# Designing a nanobody against a putative DNA-binding protein

The target is a putative DNA-binding protein from Sphingomonadaceae.

Target sequence: MQDWHPQDVRAEIRKRGGTLSSLAKQAGVSKQALGAAIDHRASEPIEHVIADFLDLKPHQIWPSRYNAKGRRIRYRSTRDTQVAA

Starting nanobody, numbered sequentially along its chain: QVQLQESGGGLVQAGGSLRLSCAASAADFSSYSLGWYRQAPGKERAAAAAAYSSGSTSAADSVKGRFTISRDNAKNTVYLQMNSLKPEDTAVYYCAAWGRRPTFTFYWGQGTQVTVSS

Here is the predicted structure of the unmutated complex.
């Protein structure tokens, strides 16, 4: 399974009667933050918002970002953050 | 409809702790995802922590290890335990709930001010 193309995510939002602007406004975030979550893995909370809007689980949209149990796969850039997690 | 009422905000010295509570009026509370968002002066509102309906949680990197979100579905309440507070945590904190029933909707509380003095 592959991640949905960012344009497919946007298209499905529109099919469900939404827009990036309207969904961002509802969620109290900027349109830019919403776009960053779609295009890059910038925000797990925004990914959950989008998934809930689409009536899907986040791993159905972004299988590369979530494991089989539905937990978000974290980027580990340093060993120091491992201990705090 | 879901109504959210925050409590527990206030003035606290740096290094201190504060616990925010948010009571929700919801018939099906466990089906909602919940979050604490914050908006500091001159900044965009952003999620600080979230407790999803799936049972998983997340926290922004800037608060990881210091803030803990928890939910009590039996009491229709979500909490934010804030430890090791810093002046940059000063913001209005908003409780949020979102879900799909009857339609996709975000619900917001009025916000509670947290001020961290140095």
């Amino acid at each position: 399974m592959q991640d949905w193309h960012p344009q497919d995510v946007r298209a499905e939002i529109r099919k469900r009667g939404g827009t990036l602007s309207s969904l961002a406004k509802q969620a109290g975030v900027s349109k830019q933050a919403l776009g960053a979550a779609i295009d890059h893995r910038a925000s797990e909370p925004i990914e959950h918002v989008i998934a809930d809007f689409l009536d899907l689980k986040p791993h159905q949209i972004w299988p590369s970002r979530y494991n089989a149990k539905g937990r978000r796969i974290r980027y580990r850039s340093t060993r120091d953050t491992q201990v705090a997690a | 409809q879901v109504q959210l009422q925050e409590s527990g905000g206030g003035l606290v010295q740096a290094g201190g702790s504060l616990r925010l509570s948010c009571a929700a009026s919801a018939a099906d509370f466990s089906s909602y995802s919940l979050g604490w968002y914050r908006q500091a002066p001159g900044k965009e509102r952003a999620a600080a922590a979230a407790a999803y309906s799936s049972g998983s949680t997340s926290a922004a990197d800037s608060v990881k290890g210091r803030f803990t979100i928890s939910r009590d579905n039996a009491k229709n309440t979500v909490y934010l335990q804030m430890n090791s507070l810093k002046p940059e945590d000063t913001a209005v904190y908003y409780c949020a709930a979102w879900g799909r029933r009857p339609t996709f909707t975000f619900y917001w509380g009025q916000g509670t001010q947290v001020t961290v003095s140095s």

Every structure and every change in binding here is a computer prediction, not a measurement.

## The three CDR loops

What follows from W98->Y and F104->M, both in the binder's CDR3? Computed binding goes down sharply. In the starting design, W98 lies against target V49 and hydrogen-bonds to target D52, while F104 nestles among target L23, Q26, D52 and F53. The variant has no reliable pose. Flexible methionine may fill that partly hydrophobic patch less well than a ring, but either mutation could be responsible.

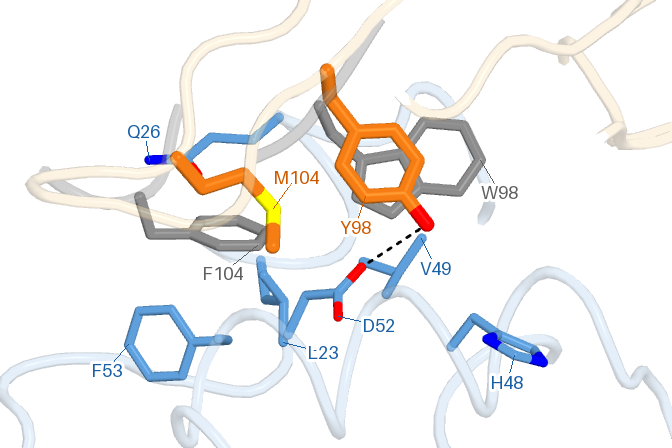
F104->M and W98->Y near target L23, V49, D52 and F53, with old side chains gray, new ones orange and target residues blue. Here and below, any dashes link polar atoms that lie close in one sampled model; the text follows the consensus of the predictions, so the two can differ.

How does the starting design respond to S33->N in CDR1 with R100->K in CDR3? Its computed binding goes down. Binder S33 only grazes target D52, whereas R100 rests on that residue and forms a salt bridge with target D55. Lysine keeps the positive charge, and without a dependable pose the contacts do not explain the loss.

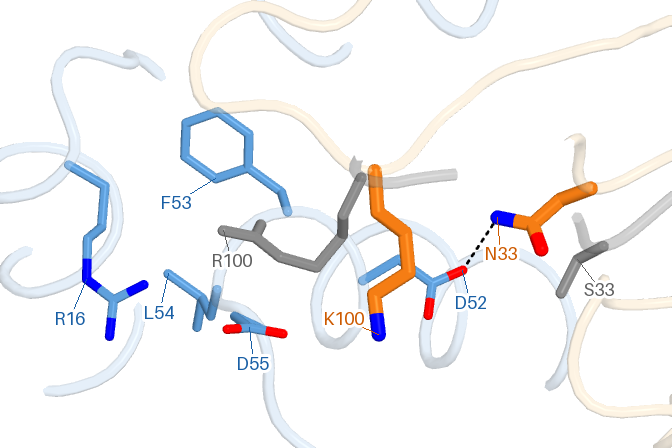
R100->K and S33->N beside target D52 and D55.

What if those binder positions take S33->G and R100->I? Computed binding falls a long way, and the binder's placement becomes uncertain. Isoleucine cannot replace arginine's salt bridge to target D55, and glycine may loosen CDR1.

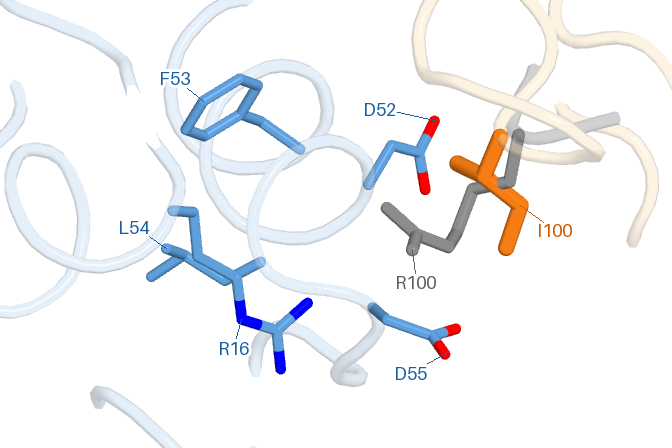
R100->I with target D52, F53 and D55.

What comes of pairing S33->H with Y52->N in the binder's CDR2? There is a large drop in computed binding. Binder Y52 leans on target H48, a contact the shorter asparagine may struggle to keep, while histidine adds bulk near target D52. No trustworthy pose emerges to show either effect.

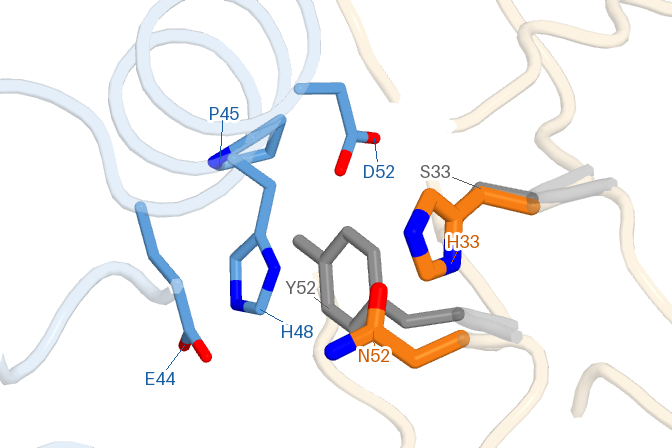
Y52->N and S33->H, overlaid on the earlier design's pose, near target H48 and D52.

How do R100->W and F104->L fare in the binder's CDR3? They send computed binding far down, leaving no well-defined complex. Tryptophan has no charge to offer target D55, and leucine, though hydrophobic, lacks the flat face that phenylalanine presents to target L23 and F53.

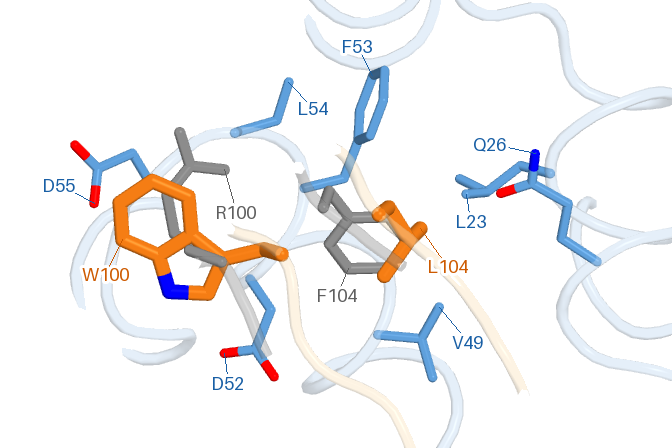
R100->W and F104->L among target L23, D52, F53 and D55.

Which way does the binder move with L34->F in CDR1 and S58->T in CDR2? Computed binding goes down. Position 34 makes no lasting target contact with either side chain. Binder S58 merely brushes target E44 and P45, and T58 settles against that glutamate. The added contact does not explain the decline; perhaps the larger F34 disturbs the nanobody's own packing.

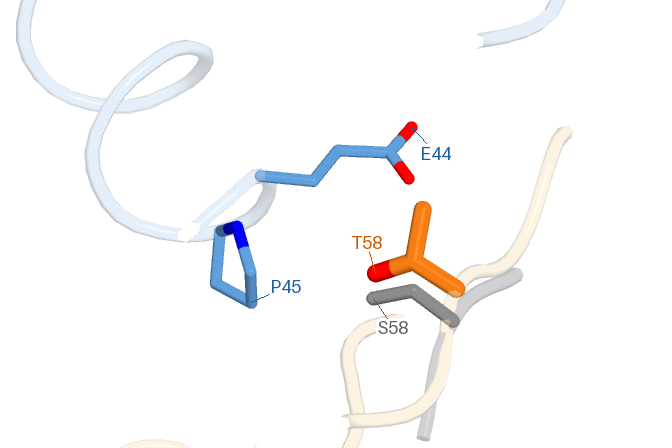
S58->T next to target E44 and P45.

What is the effect of Y52->N together with F106->Y in the binder's CDR3? Computed binding drops steeply, and no pose can be trusted. Binder F106 lies across target Q26, A27 and V49, with a backbone hydrogen bond to Q26. A hydroxyl could be costly to bury there, but Y52->N also removes the ring that meets target H48.

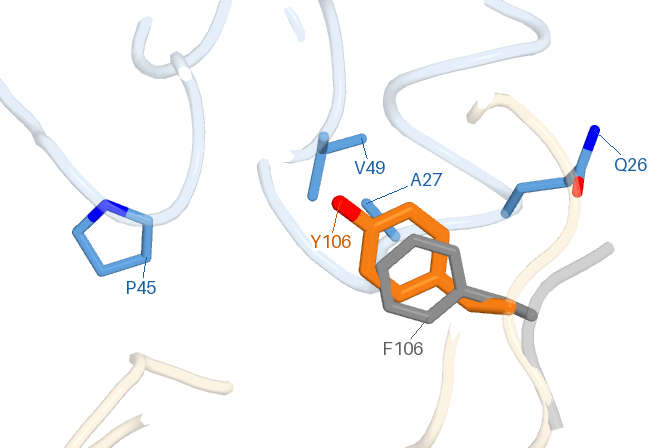
F106->Y, superimposed on the earlier design's pose, with target Q26, A27 and V49.

What about the binder mutations Y52->R and F104->I? Computed binding ends up far below that of the starting design, which is still the running best. The rings facing target H48 and target F53 are both gone. Losing their broad surfaces is a plausible cause, although the new contacts cannot be assigned.

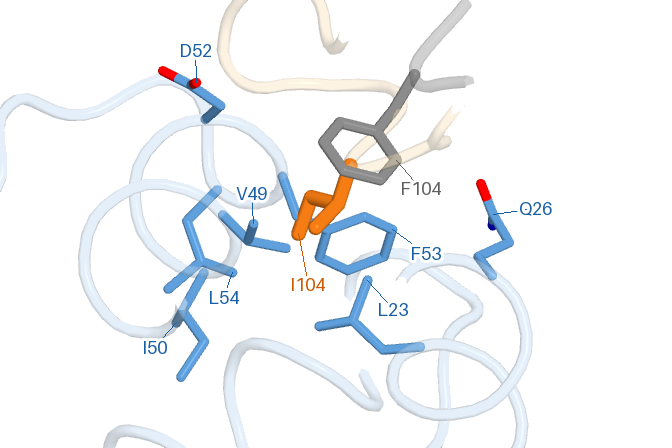
F104->I, placed on the earlier design's pose, near target L23, Q26 and F53.

## Around target D52 and D55

What happens when the binder's CDR3 takes W98->H and R100->H? Computed binding goes up, and this variant becomes the running best. H98 keeps tryptophan's contact with target V49 and its hydrogen bond to target D52, and also reaches target H48. H100 gives up the salt bridge but still touches target D55, and it hydrogen-bonds to the backbone of target D52. Compact polar rings seem to suit this acidic stretch, though the trial does not separate their contributions.

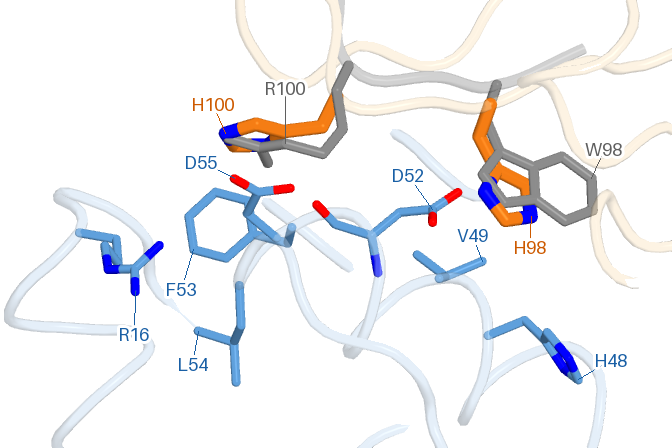
R100->H and W98->H alongside target H48, V49, D52 and D55.

Where do H98->R and H100->T take this new binder? Its computed binding goes down heavily, with no credible pose. Arginine might seem a natural partner for target D52, yet it lacks the ring that H98 sets against target H48 and V49. Threonine may also be too short to reach the backbone of target D52.

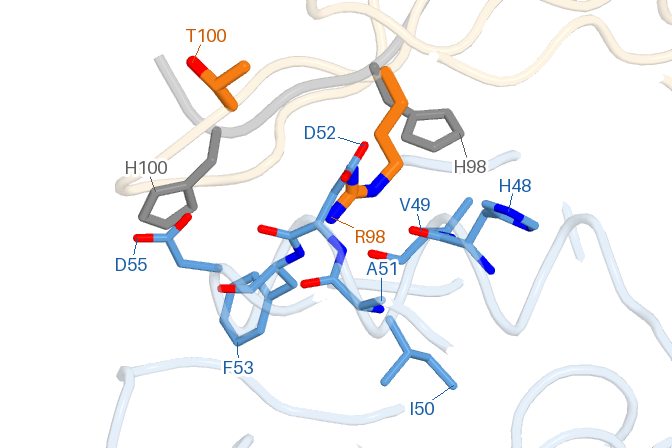
H98->R and H100->T, overlaid on the earlier design's pose, near target V49, D52 and D55.

How does the running best do with S33->N and H98->Y? Up goes computed binding, and both mutations are carried forward with H100. Where S33 only skimmed target H48 and D52, N33 hydrogen-bonds to D52. Y98 retains the contact with target V49 and the hydrogen bond to target D52, though it no longer rests on target H48.

Elsewhere, binder Y37, A47 and S58 gain contacts with target V29, I46 and E44, respectively. Binder Y52 leaves target E44 and P45, and H100 eases away from target D55. Both N33 and Y98 appeared in earlier losing pairs, so their effects probably depend on the residues that accompany them.

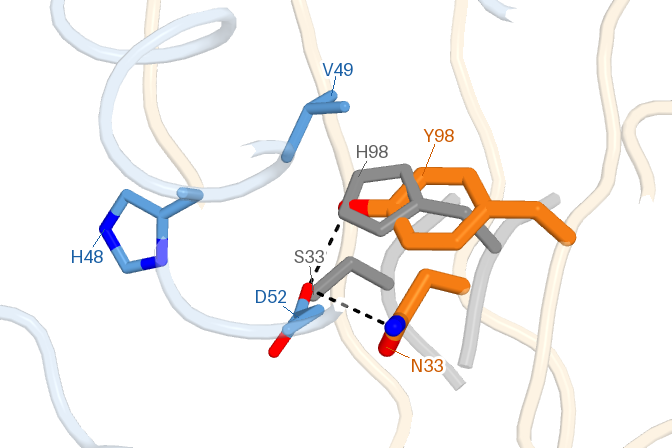
H98->Y and S33->N around target H48, V49 and D52.

## The far end of CDR3, with CDR2

What do F104->W and F106->Y do to this binder? Computed binding plunges, and the variant finds no convincing pose. In the running best, F104 meets target L23, D52 and F53, F106 covers target Q26, A27 and V49, and each has a backbone hydrogen bond to target Q26. Both replacements are aromatic but larger and more polar, suggesting that a ring alone is not enough at one or both sites.

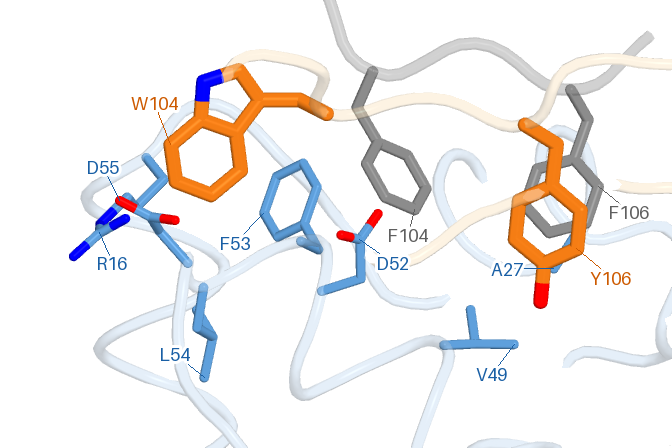
F104->W and F106->Y with target A27, V49, D52 and F53.

What is the result of S58->D in the binder's CDR2 plus F106->L? A steep fall in computed binding follows. Binder S58 sits against target E44, so aspartate would bring like charges together, while leucine may cover target A27 and V49 less fully. Both ideas are inferences, since the variant's pose is uncertain.

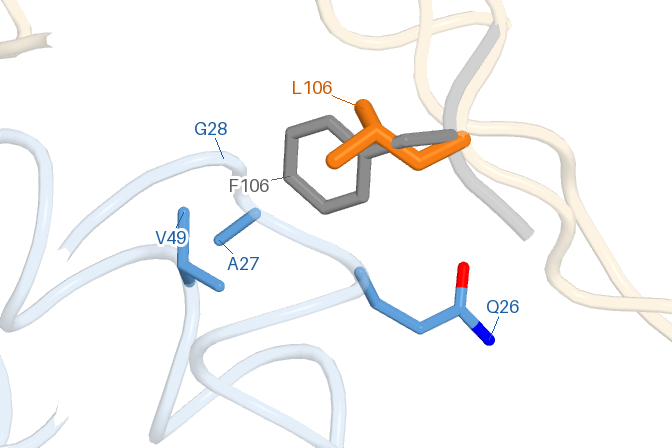
F106->L, set on the earlier design's pose, beside target Q26, A27 and V49.

And if the binder takes F104->M and F106->N? Computed binding goes far down, without a settled pose. Both phenyl rings disappear from the patch formed by target L23, A27, V49 and F53. Methionine is more flexible, and polar asparagine is probably a poor match for that largely nonpolar surface.

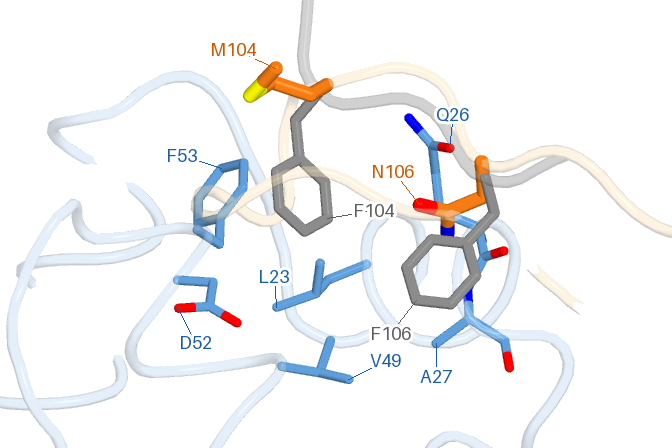
F104->M and F106->N, superimposed on the earlier design's pose, among target L23, A27, V49 and F53.

What of their CDR3 neighbours, with T103->P and T105->E? This pair lowers computed binding greatly. Binder T103 has no persistent target contact and T105 hardly reaches target Q26, so lost contacts do not account for it, and the variant cannot be placed reliably. Proline may distort the loop that presents F104 and F106, or the new charge may be unwelcome.

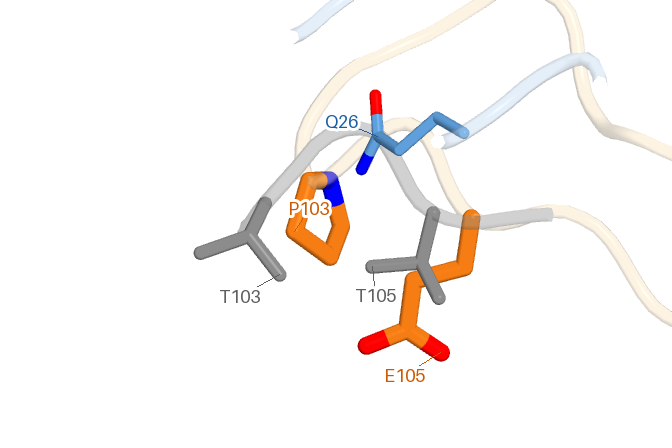
T105->E and T103->P near target Q26.

## Along the target helix from E44

How does the binder respond to Y98->D with F106->L? Computed binding goes down by a wide margin, and no clear pose remains. Aspartate would put a negative charge beside target D52, where tyrosine supplied a hydrogen bond. The two mutations also strip away the rings lying against target V49.

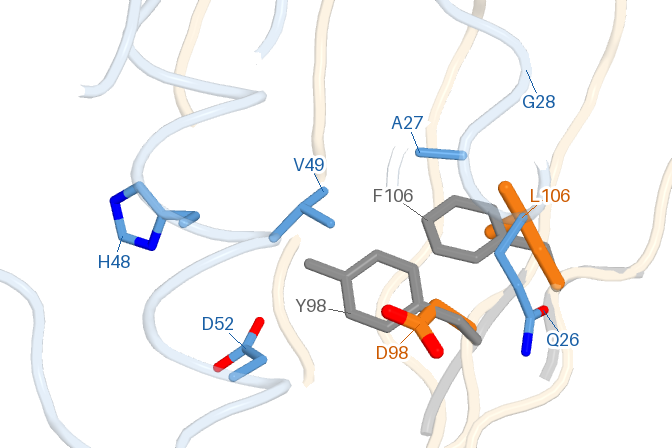
Y98->D and F106->L, overlaid on the earlier design's pose, with target A27, V49 and D52.

What do two positive charges on the binder, S58->K and Y98->R, bring? They bring a large decrease in computed binding. Binder S58 touches target E44 and Y98 bonds to target D52, so the new charges look complementary, yet the complex is poorly defined. Attraction from long, flexible side chains may not make up for lost fit.

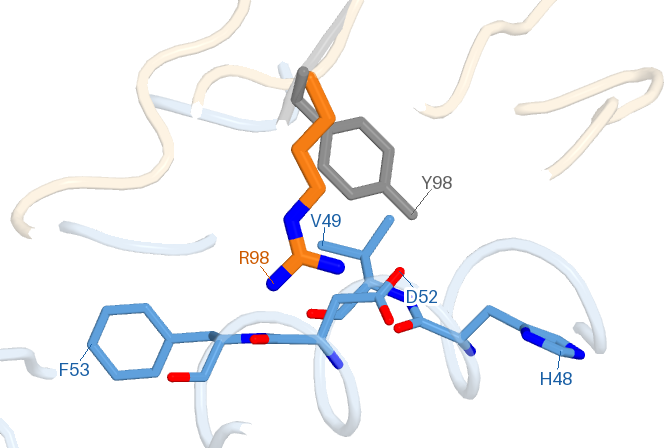
Y98->R, placed on the earlier design's pose, near target H48, V49 and D52.

What happens with A59->Y in the binder's CDR2 and H100->K in CDR3? Computed binding goes up, and both join the running best. H100 had only faint contact with target D52 and D55, whereas K100 lies along D52 and forms a salt bridge with D55. Y59, like the alanine before it, only brushes target E44 and P45. The salt bridge is the more visible explanation, but neither mutation is tested alone.

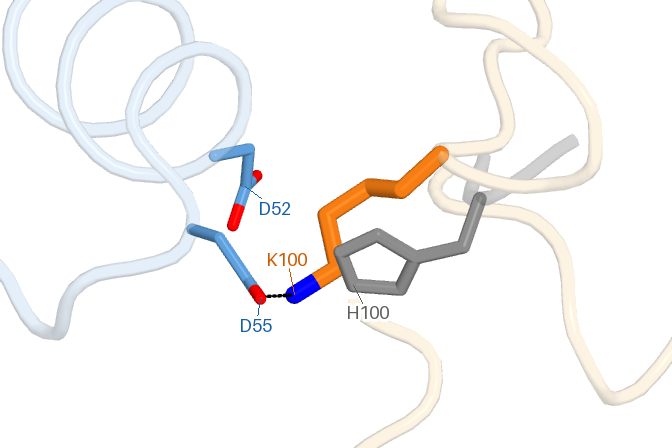
H100->K beside target D52 and D55.

## The whole interface

The best design overall carries S33->N, A59->Y, W98->Y and R100->K relative to the start, and its computed binding is far higher.

Final sequence: QVQLQESGGGLVQAGGSLRLSCAASAADFSSYNLGWYRQAPGKERAAAAAAYSSGSTSYADSVKGRFTISRDNAKNTVYLQMNSLKPEDTAVYYCAAYGKRPTFTFYWGQGTQVTVSS

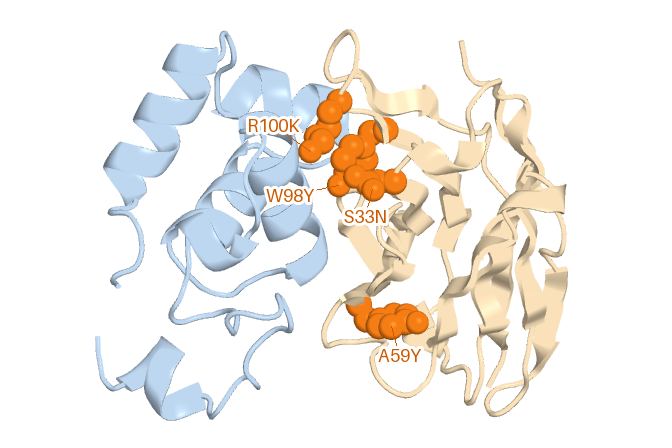
The final complex, with the target pale blue, the binder pale orange and side chains that differ from the start as orange spheres.

The predictions favor phenylalanines at binder positions 104 and 106, covering target L23, A27, V49 and F53, with backbone hydrogen bonds to target Q26. Every trial that replaces either ring, or binder Y52 against target H48, lowers computed binding sharply, though always with two mutations at once. The framework extends the interface: binder Y37, R45, A47 and W108 rest on the target stretches A27 to V29 and P45 to I46. Binder E44 hydrogen-bonds to target S30, and binder K64 forms a salt bridge with target E44.

Around target D52 and D55, the favored combination is a hydrogen-bonding ring at binder position 98, asparagine at 33 and lysine at 100. These are best treated as a set, since N33 and K100 together lower computed binding in the starting design, which has W98 and A59.

The predictions disfavor variants with a charged side chain at binder position 58 or 98, even one opposite in sign to the nearby target residue, and the proline and glutamate pairing at 103 and 105. Overall, they favor close-fitting rings on this target's nonpolar patch, with well-placed hydrogen-bond donors and a positive charge at its acidic edge.